# Minibinder substitutions at a helix-and-strand site on RelE

A phenylalanine sits on a helix of the addiction module toxin RelE, from an Actinomycetota bacterium, with acidic side chains close by. That helix, a tryptophan-bearing loop and an arginine-bearing strand formed the site for an 89-residue minibinder. All structures and binding outcomes here came from computation, and none was measured.

Target sequence: MPSLIQYLEDFNGETPFIRWFFESLTQEEQDFVDFVLDGVLSSSGIDLLSGNWLKDLGDNLYQLRLRILGSDGRARILLRVFLTFFPNDEILIISGYCKLRNPGSANQKFEIDRAKQLLKQWKSKSDTMWNPT

Starting binder: VTAQDILDLLLALDPDLADEAREVARRADESGQPEALERAARRGRARHVELSPRFSAYARPLSRDRVRVFVADRRNPPGTVPGVYPIRR

Folding the sequences together gives this model.
Amino acid sequence: MPSLIQYLEDFNGETPFIRWFFESLTQEEQDFVDFVLDGVLSSSGIDLLSGNWLKDLGDNLYQLRLRILGSDGRARILLRVFLTFFPNDEILIISGYCKLRNPGSANQKFEIDRAKQLLKQWKSKSDTMWNPT
Amino acid sequence: VTAQDILDLLLALDPDLADEAREVARRADESGQPEALERAARRGRARHVELSPRFSAYARPLSRDRVRVFVADRRNPPGTVPGVYPIRR
């Protein structure tokens, strides 16, 4: 059963992932992200942990790994997308970054911390969605 | 987009899965999946198909004359292989 995918909105009503998608990605990268979200993540959900598509970062935060290899065997597209799962198995996409254009552990730490902050702020704003009555 | 195109992309993911790749491509051909991808591309539309429980394909037109196709293995180490093919009229 395919999972419904939603995109996190910040306090200003902006969608950080969508903004990054259109402002920072090439057309091929956009096509690839569309494919992975619709064709892989939506159909497999959390099961992607067993295939190394997802990395568990703790506290229901996950990193989705998007990779295309070049003819030399090195990654020519290397993206990271942060997401969480709702209790009903719907998926919330938080943010993303290009690892090739922003390499190194410091950039990775920054992007993980940013995703955590966005999710925390979103939860405080969207309390009724997590605790429907 | 043809069944051979899909087979070529599946073999590029993992050449050691050649027998499985051939069976998946054969079943996709029998089900009309390459034609469905081609038809959607001809109409300017992206289309996702589940080739099998393990493999997905996605086609997105780049122009009136070309389509980009991805295939992915949903259950093994991550990686995808894209190809660009003419859209036949």

Each mutant was made from the best design so far, called the reference, and compared with it. Substitutions always refer to the binder.

## 1. R68K and R74S

Binder R68, on strand 3, lay against target E28 and formed a salt bridge with D31. Binder R74, in the next loop, grazed target G39, S43, S44 and W53. R68K with R74S gave a worse predicted binder and was dropped. The mutant could not be placed reliably on the target. Lysine kept the charge but may have been a poor substitute for arginine's forked head, although R74S could also have been responsible.

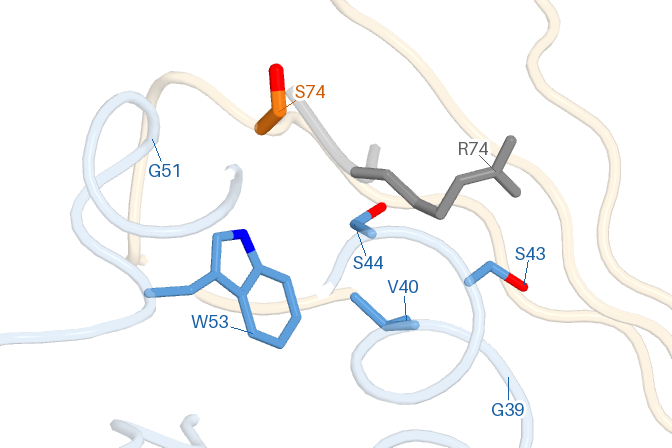
R74S near target G39, S43, S44 and W53, with the old side chain in gray, the new one in orange and target residues in blue. The close-ups each come from a single predicted structure, whose polar contacts are dashed; the discussion ignores those that don't recur across predictions.

## 2. R68I

R68I on its own replaced the arginine that met target E28 and D31. So edited, the binder was expected to bind less strongly, and the reference stood. No dependable binding mode emerged. Isoleucine suits a strand but cannot form a salt bridge, which probably mattered beside these acids.

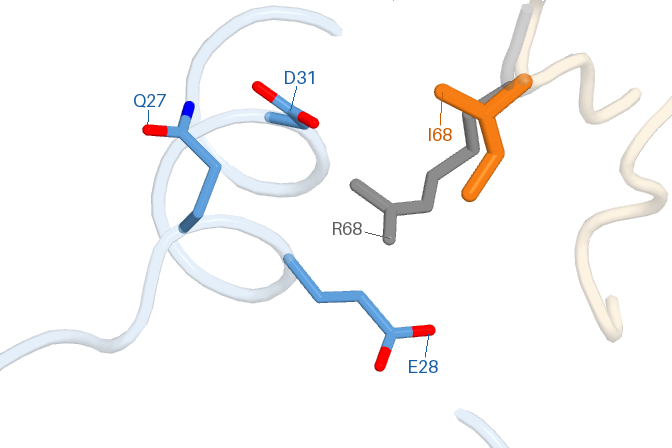
R68I near target Q27, E28 and D31, with the mutant laid onto the reference's pose.

## 3. H48F and L62I

Binder H48, on strand 1, rested on target G39, while binder L62, on strand 2, only brushed target D31. The H48F and L62I mutant was predicted to be strongly affinity-enhancing and became the reference. F48 covered target F35, G39 and V40, I62 remained marginal, and binder R74 gained hydrogen bonds to target S43 and W53. A nonpolar ring plausibly suited the patch around G39, where no side chain stands in the way, but neither substitution was tested alone.

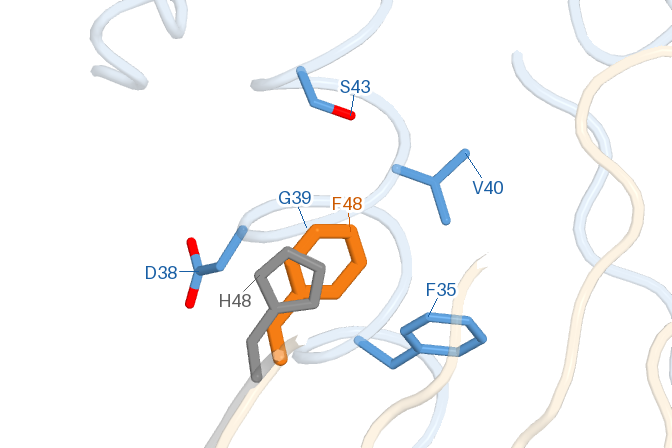
H48F near target F35, G39 and V40.

## 4. T80A

Binder T80, in a loop, touched target F32 and F35 and made a backbone hydrogen bond with R67. T80A produced a better binder in the prediction and was carried forward. A80 gave up F35, kept F32 and R67, and added a backbone hydrogen bond with target L69. Binder P78 also settled against target N52. The smaller side chain may have let the loop pair more closely with the target's strand.

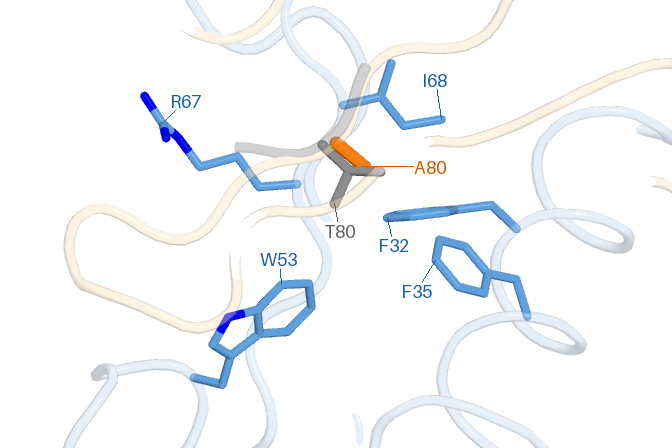
T80A near target F32, F35 and R67.

## 5. R75E

Binder R75 was a loop residue in slight contact with target G51 and W53. With R75E, the binder was computed to bind less strongly, so the change was not kept. E75 skimmed target S50 through W53 without engaging them. These contacts did not explain the result, though extra negative charge may be unwelcome at a partly acidic site.

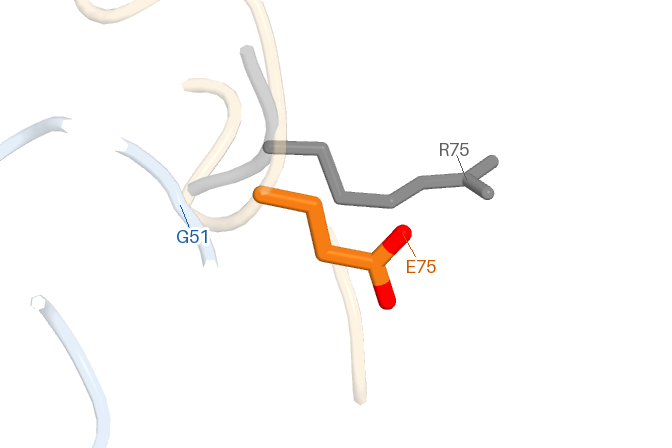
R75E near target G51.

## 6. R68S

R68S put a small polar residue where the binder's arginine reached target E28 and D31. This mutant was classed as sharply affinity-lowering in the prediction and was discarded. Its position on the target was uncertain. Serine is short and uncharged, so polarity alone apparently could not replace the salt bridge.

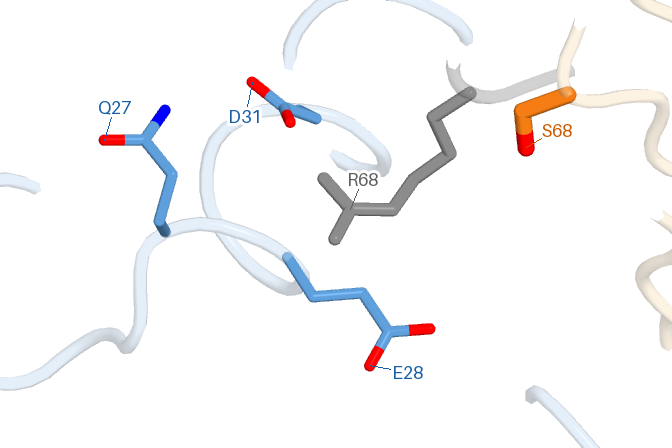
R68S near target Q27, E28 and D31.

## 7. R60A

Binder R60, on strand 2, leaned on target D31 and formed salt bridges with D31 and D34. R60A made a better predicted binder, which became the reference. A60 still touched D31, and binder Y58 now lay against target D34. The lost salt bridges may have been worth little, since exposed ion pairs compete with water and binder R68 already served D31. Removing the long side chain may also have made room for Y58.

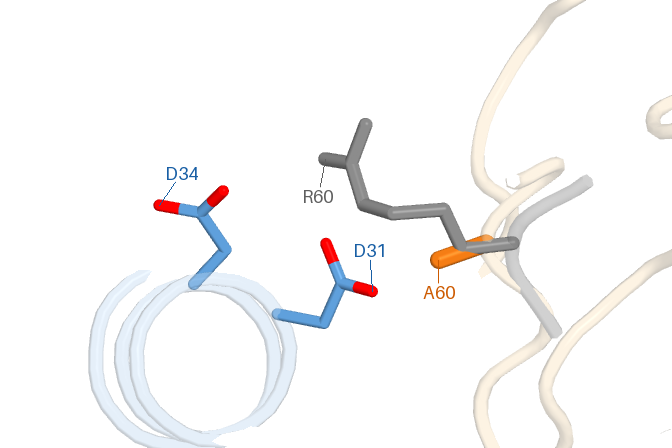
R60A near target D31 and D34.

## 8. S56H and P77D

Binder S56, on strand 2, sat against target F35, and binder P77, in the loop, grazed target R67. Given S56H and P77D, the binder was expected to bind far less strongly, and both were rejected. H56 still met F35, and D77 formed a salt bridge with R67. Binder P78 gained contact with target R65 and a backbone pairing with R67, while binder N76 lost its hydrogen bond to target N52. Histidine may have crowded F35, or aspartate may have strained the loop, but the two effects could not be separated.

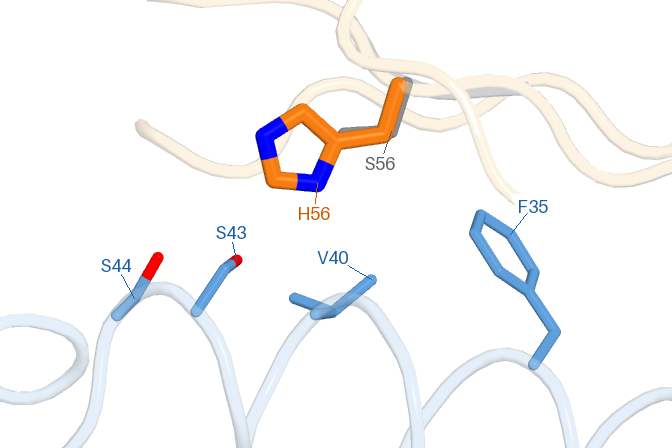
S56H near target F35, V40, S43 and S44.

## 9. L13Q

Binder L13, on helix 1, made only glancing contact with target L69. L13Q was computed to be affinity-lowering and was set aside. Q13 had no lasting target contact. Binder P78 gained target R65, but binder S56, N76 and A80 lost their links to target F35, N52 and L69, respectively. Such scattered changes suggested that the leucine helped hold the binder's own structure in place.

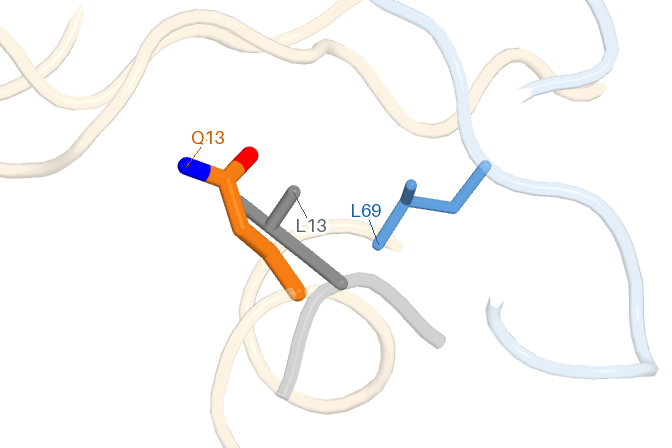
L13Q near target L69.

## 10. F48L and I62M

Binder F48 spanned target F35, G39 and V40, and binder I62 lightly touched target Q27 and D31. F48L with I62M yielded a much worse predicted binder, leaving the reference unchanged. L48 no longer reached V40, M62 made no persistent contact, and binder Y58 came away from target D34. Leucine may have covered the patch less fully than a ring, and methionine may have supported the strand less well than isoleucine. Their shares of the loss were unknown.

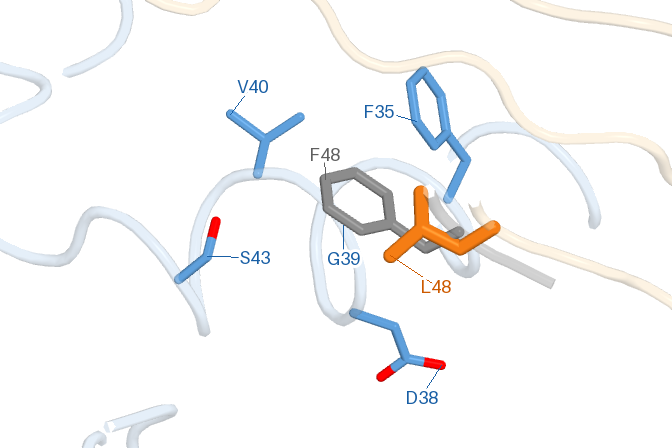
F48L near target F35, G39 and V40.

## 11. E50A

Binder E50, on strand 1, just reached target S43. With E50A, binding was predicted to be much weaker, and the glutamate was retained. A50 had no regular target contact, binder F48 lost target V40, and binder A80 lost its backbone bond with target L69. The slight S43 contact hardly accounted for this. E50 may instead have organized nearby binder side chains.

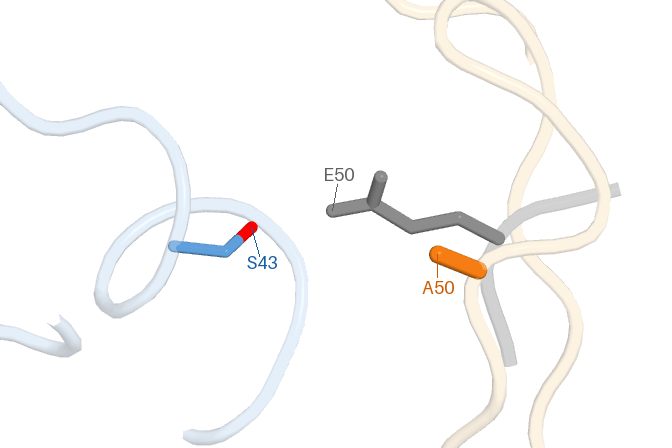
E50A near target S43.

## 12. D73F

Binder D73, on strand 3 just before the loop, shared a hydrogen bond with target W53 that involved the backbone. D73F was modelled as severely affinity-lowering and was not adopted. No trustworthy arrangement of the complex was found. Aspartate often stabilizes the start of a turn, so a bulky nonpolar ring may have upset the loop's shape.

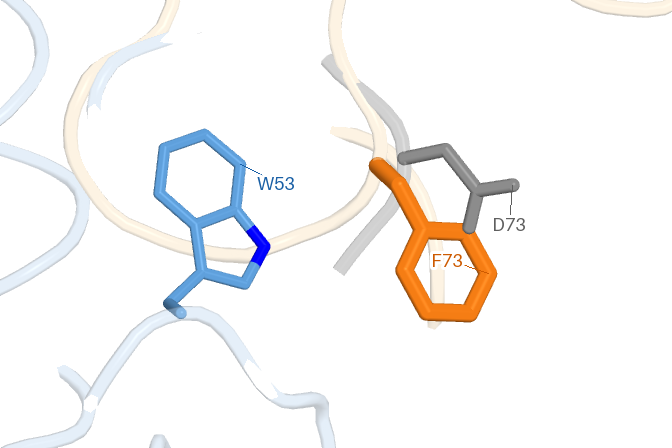
D73F near target W53, with the mutant laid onto the reference's pose.

## 13. F70H

Binder F70, on strand 3, nestled against target D31, F32 and F35. F70H gave a far worse binder in the prediction and was dropped. The mutant lacked a well-defined placement on the target. Histidine is smaller and more polar, and burying it against two phenylalanines probably weakened the hydrophobic center of the interface.

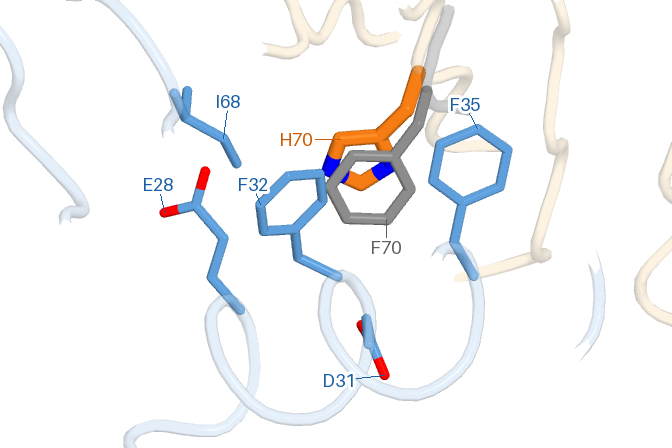
F70H near target D31, F32 and F35.

## 14. P77G

P77G replaced the loop proline that lay at the fringe of target R67. The edited binder was expected to bind more strongly and became the reference. G77 made a backbone hydrogen bond with target G51. Binder P78 moved from target N52 and W53 to R65 and R67, pairing with the R67 backbone, and binder N76 let go of N52. Glycine has the amide hydrogen that proline lacks and allows unusual backbone angles, which likely let the loop reseat.

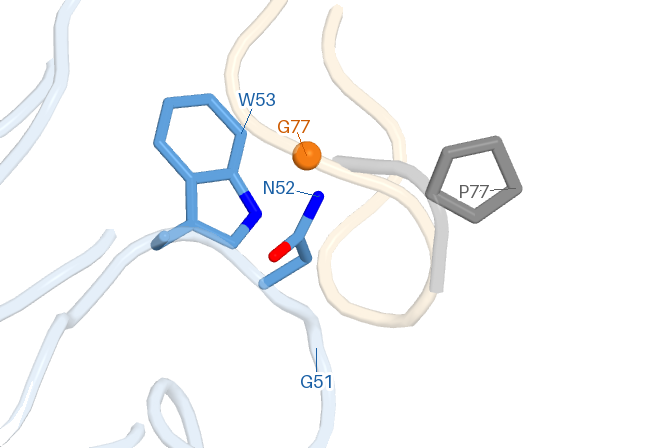
P77G near target G51, N52 and W53, with the old binder laid onto the new pose.

## 15. P78D and A80T

Binder P78 rested on target R65 and R67, binder A80 touched target F32, and both paired with the R67 backbone. The P78D and A80T mutant was predicted to be strongly affinity-lowering and was rejected. D78 formed a salt bridge with R67 and hydrogen bonds with N52 and R67, but left R65. T80 kept the alanine's contacts, while binder R74 lost its hydrogen bond to target S43. Threonine had already fared worse than alanine here, and losing proline's rigidity may have added to the cost.

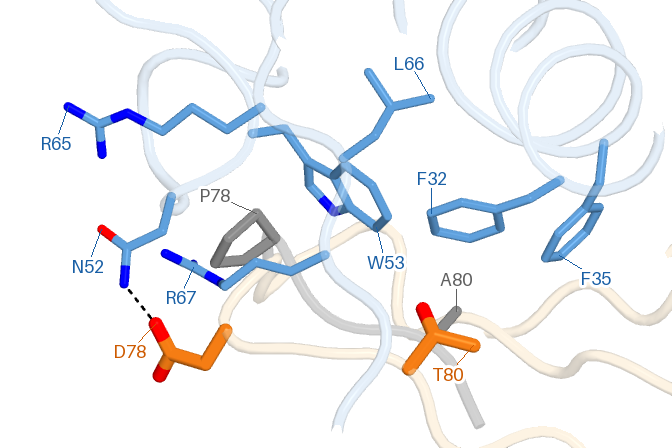
P78D and A80T near target F32, N52, R65 and R67.

## 16. R75Y and A80L

Binder R75 skirted target S50 and G51, and binder A80 met target F32 and R67. R75Y with A80L made a worse predicted binder, so neither was kept. Y75 stayed peripheral, whereas L80 added contact with target F35 and a backbone bond with L69. However, binder S56 lost target F35, F70 lost target I68, and P78 lost its backbone pairing with R67. Leucine may have displaced its neighbors, though an effect of R75Y could not be excluded.

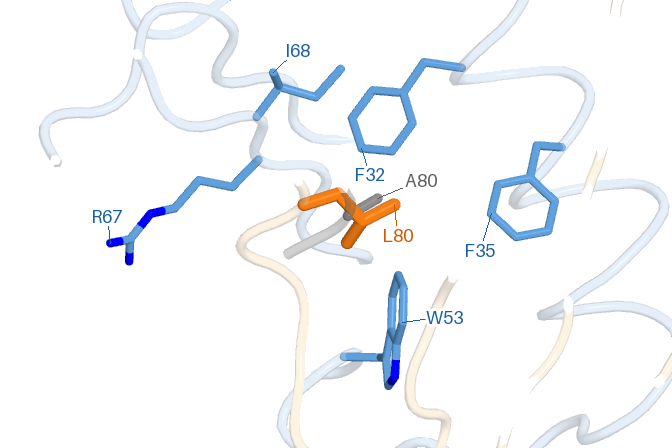
A80L near target F32, F35, R67 and I68.

## 17. R68A

R68A trimmed the binder's contact with target E28 and D31 back to a methyl group. This binder was computed to bind much less strongly and was discarded. As with every other replacement of R68, no reliable complex emerged. Unlike R60, this arginine appeared necessary to anchor the binder on the acidic part of the helix.

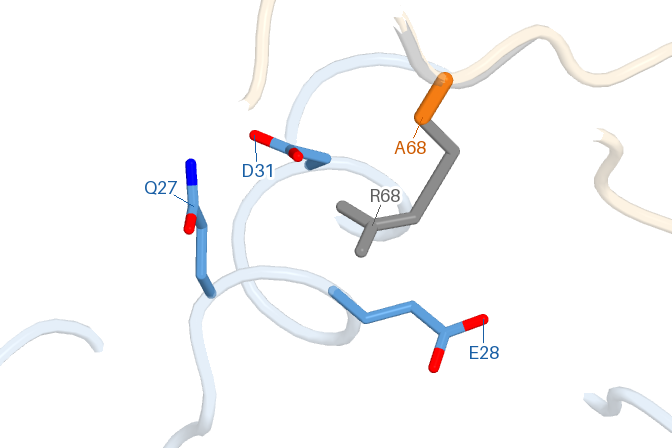
R68A near target Q27, E28 and D31, with the mutant laid onto the reference's pose.

## 18. I62N

Binder I62 lay against target Q27 in the reference. I62N was modelled as heavily affinity-lowering, and isoleucine stayed. N62 held no consistent target contact. Binder S56 gained a hydrogen bond to the backbone of target G39, while binder R74 lost its bond to target S43. Asparagine is polar and a poor strand former, so it may have loosened this edge of the sheet.

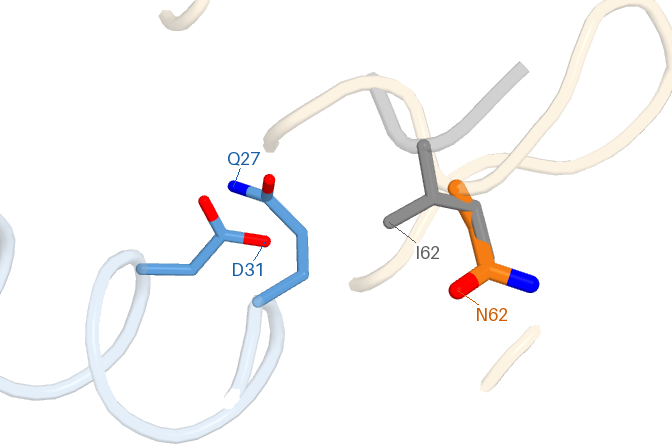
I62N near target Q27 and D31.

## 19. G77V

Binder G77 made a backbone hydrogen bond with target G51. G77V gave a much worse predicted binder and was not carried forward. V77 lost that bond and only grazed target G51, W53 and R67, and binder P78 no longer rested on R67. A branched side chain probably prevented the loop conformation that glycine allowed.

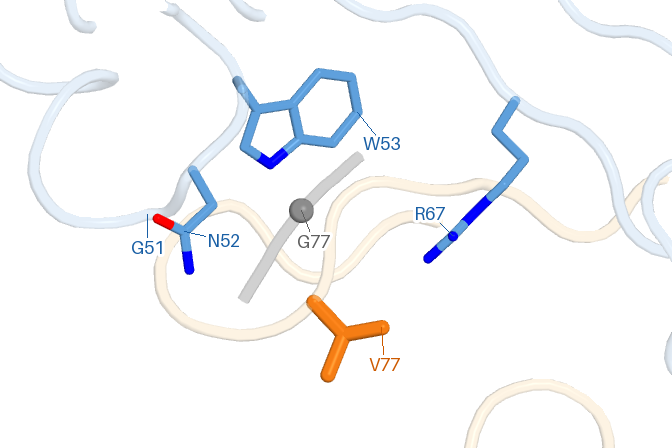
G77V near target G51, N52, W53 and R67.

## The resulting design

The best design overall was mutant 14, carrying H48F, R60A, L62I, P77G and T80A. It was predicted to bind far better than the starting binder, with a confidently modelled interface.

Final binder: VTAQDILDLLLALDPDLADEAREVARRADESGQPEALERAARRGRARFVELSPRFSAYAAPISRDRVRVFVADRRNGPGAVPGVYPIRR

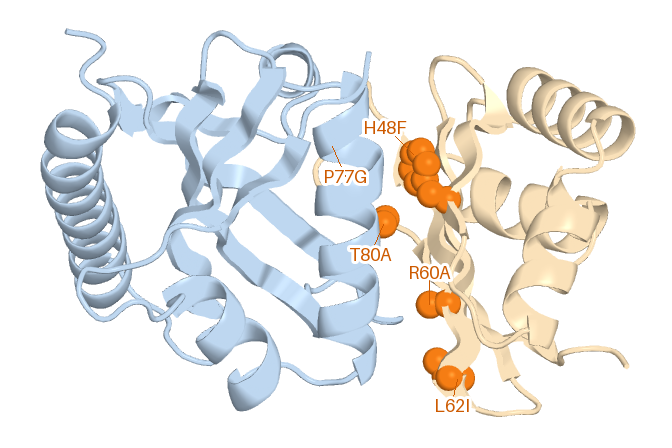
The whole final complex, with the target in pale blue, the binder in pale orange and side chains that differ from the start as orange spheres.

## What the predictions favored

The predictions favored nonpolar cover around target F35. Binder F70 lay over target F32 and F35, and F48 spanned F35, G39 and V40, with S56, Y58 and A72 also meeting F35. Phenylalanine was preferred at 70, and probably at 48, which was only changed in pairs.

On the acidic part of the target helix, they favored arginine at binder position 68, facing E28 and D31, with alanine at 60 and isoleucine at 62. Along the target's loop and strand, they favored backbone hydrogen bonds, supported by binder D73, glycine at 77, probably proline at 78, and a small alanine at 80. Binder R74 added hydrogen bonds to target S43 and W53.

The changes to avoid were replacing binder R68, putting polar residues at 62 or 70, and adding bulk at 73 or 77. Binder L13, E50 and R75 were also best left alone, despite their slight contacts. Salt bridges were a poor guide in themselves: both mutants that added one to target R67 had much weaker predicted binding, while removing those of binder R60 improved it.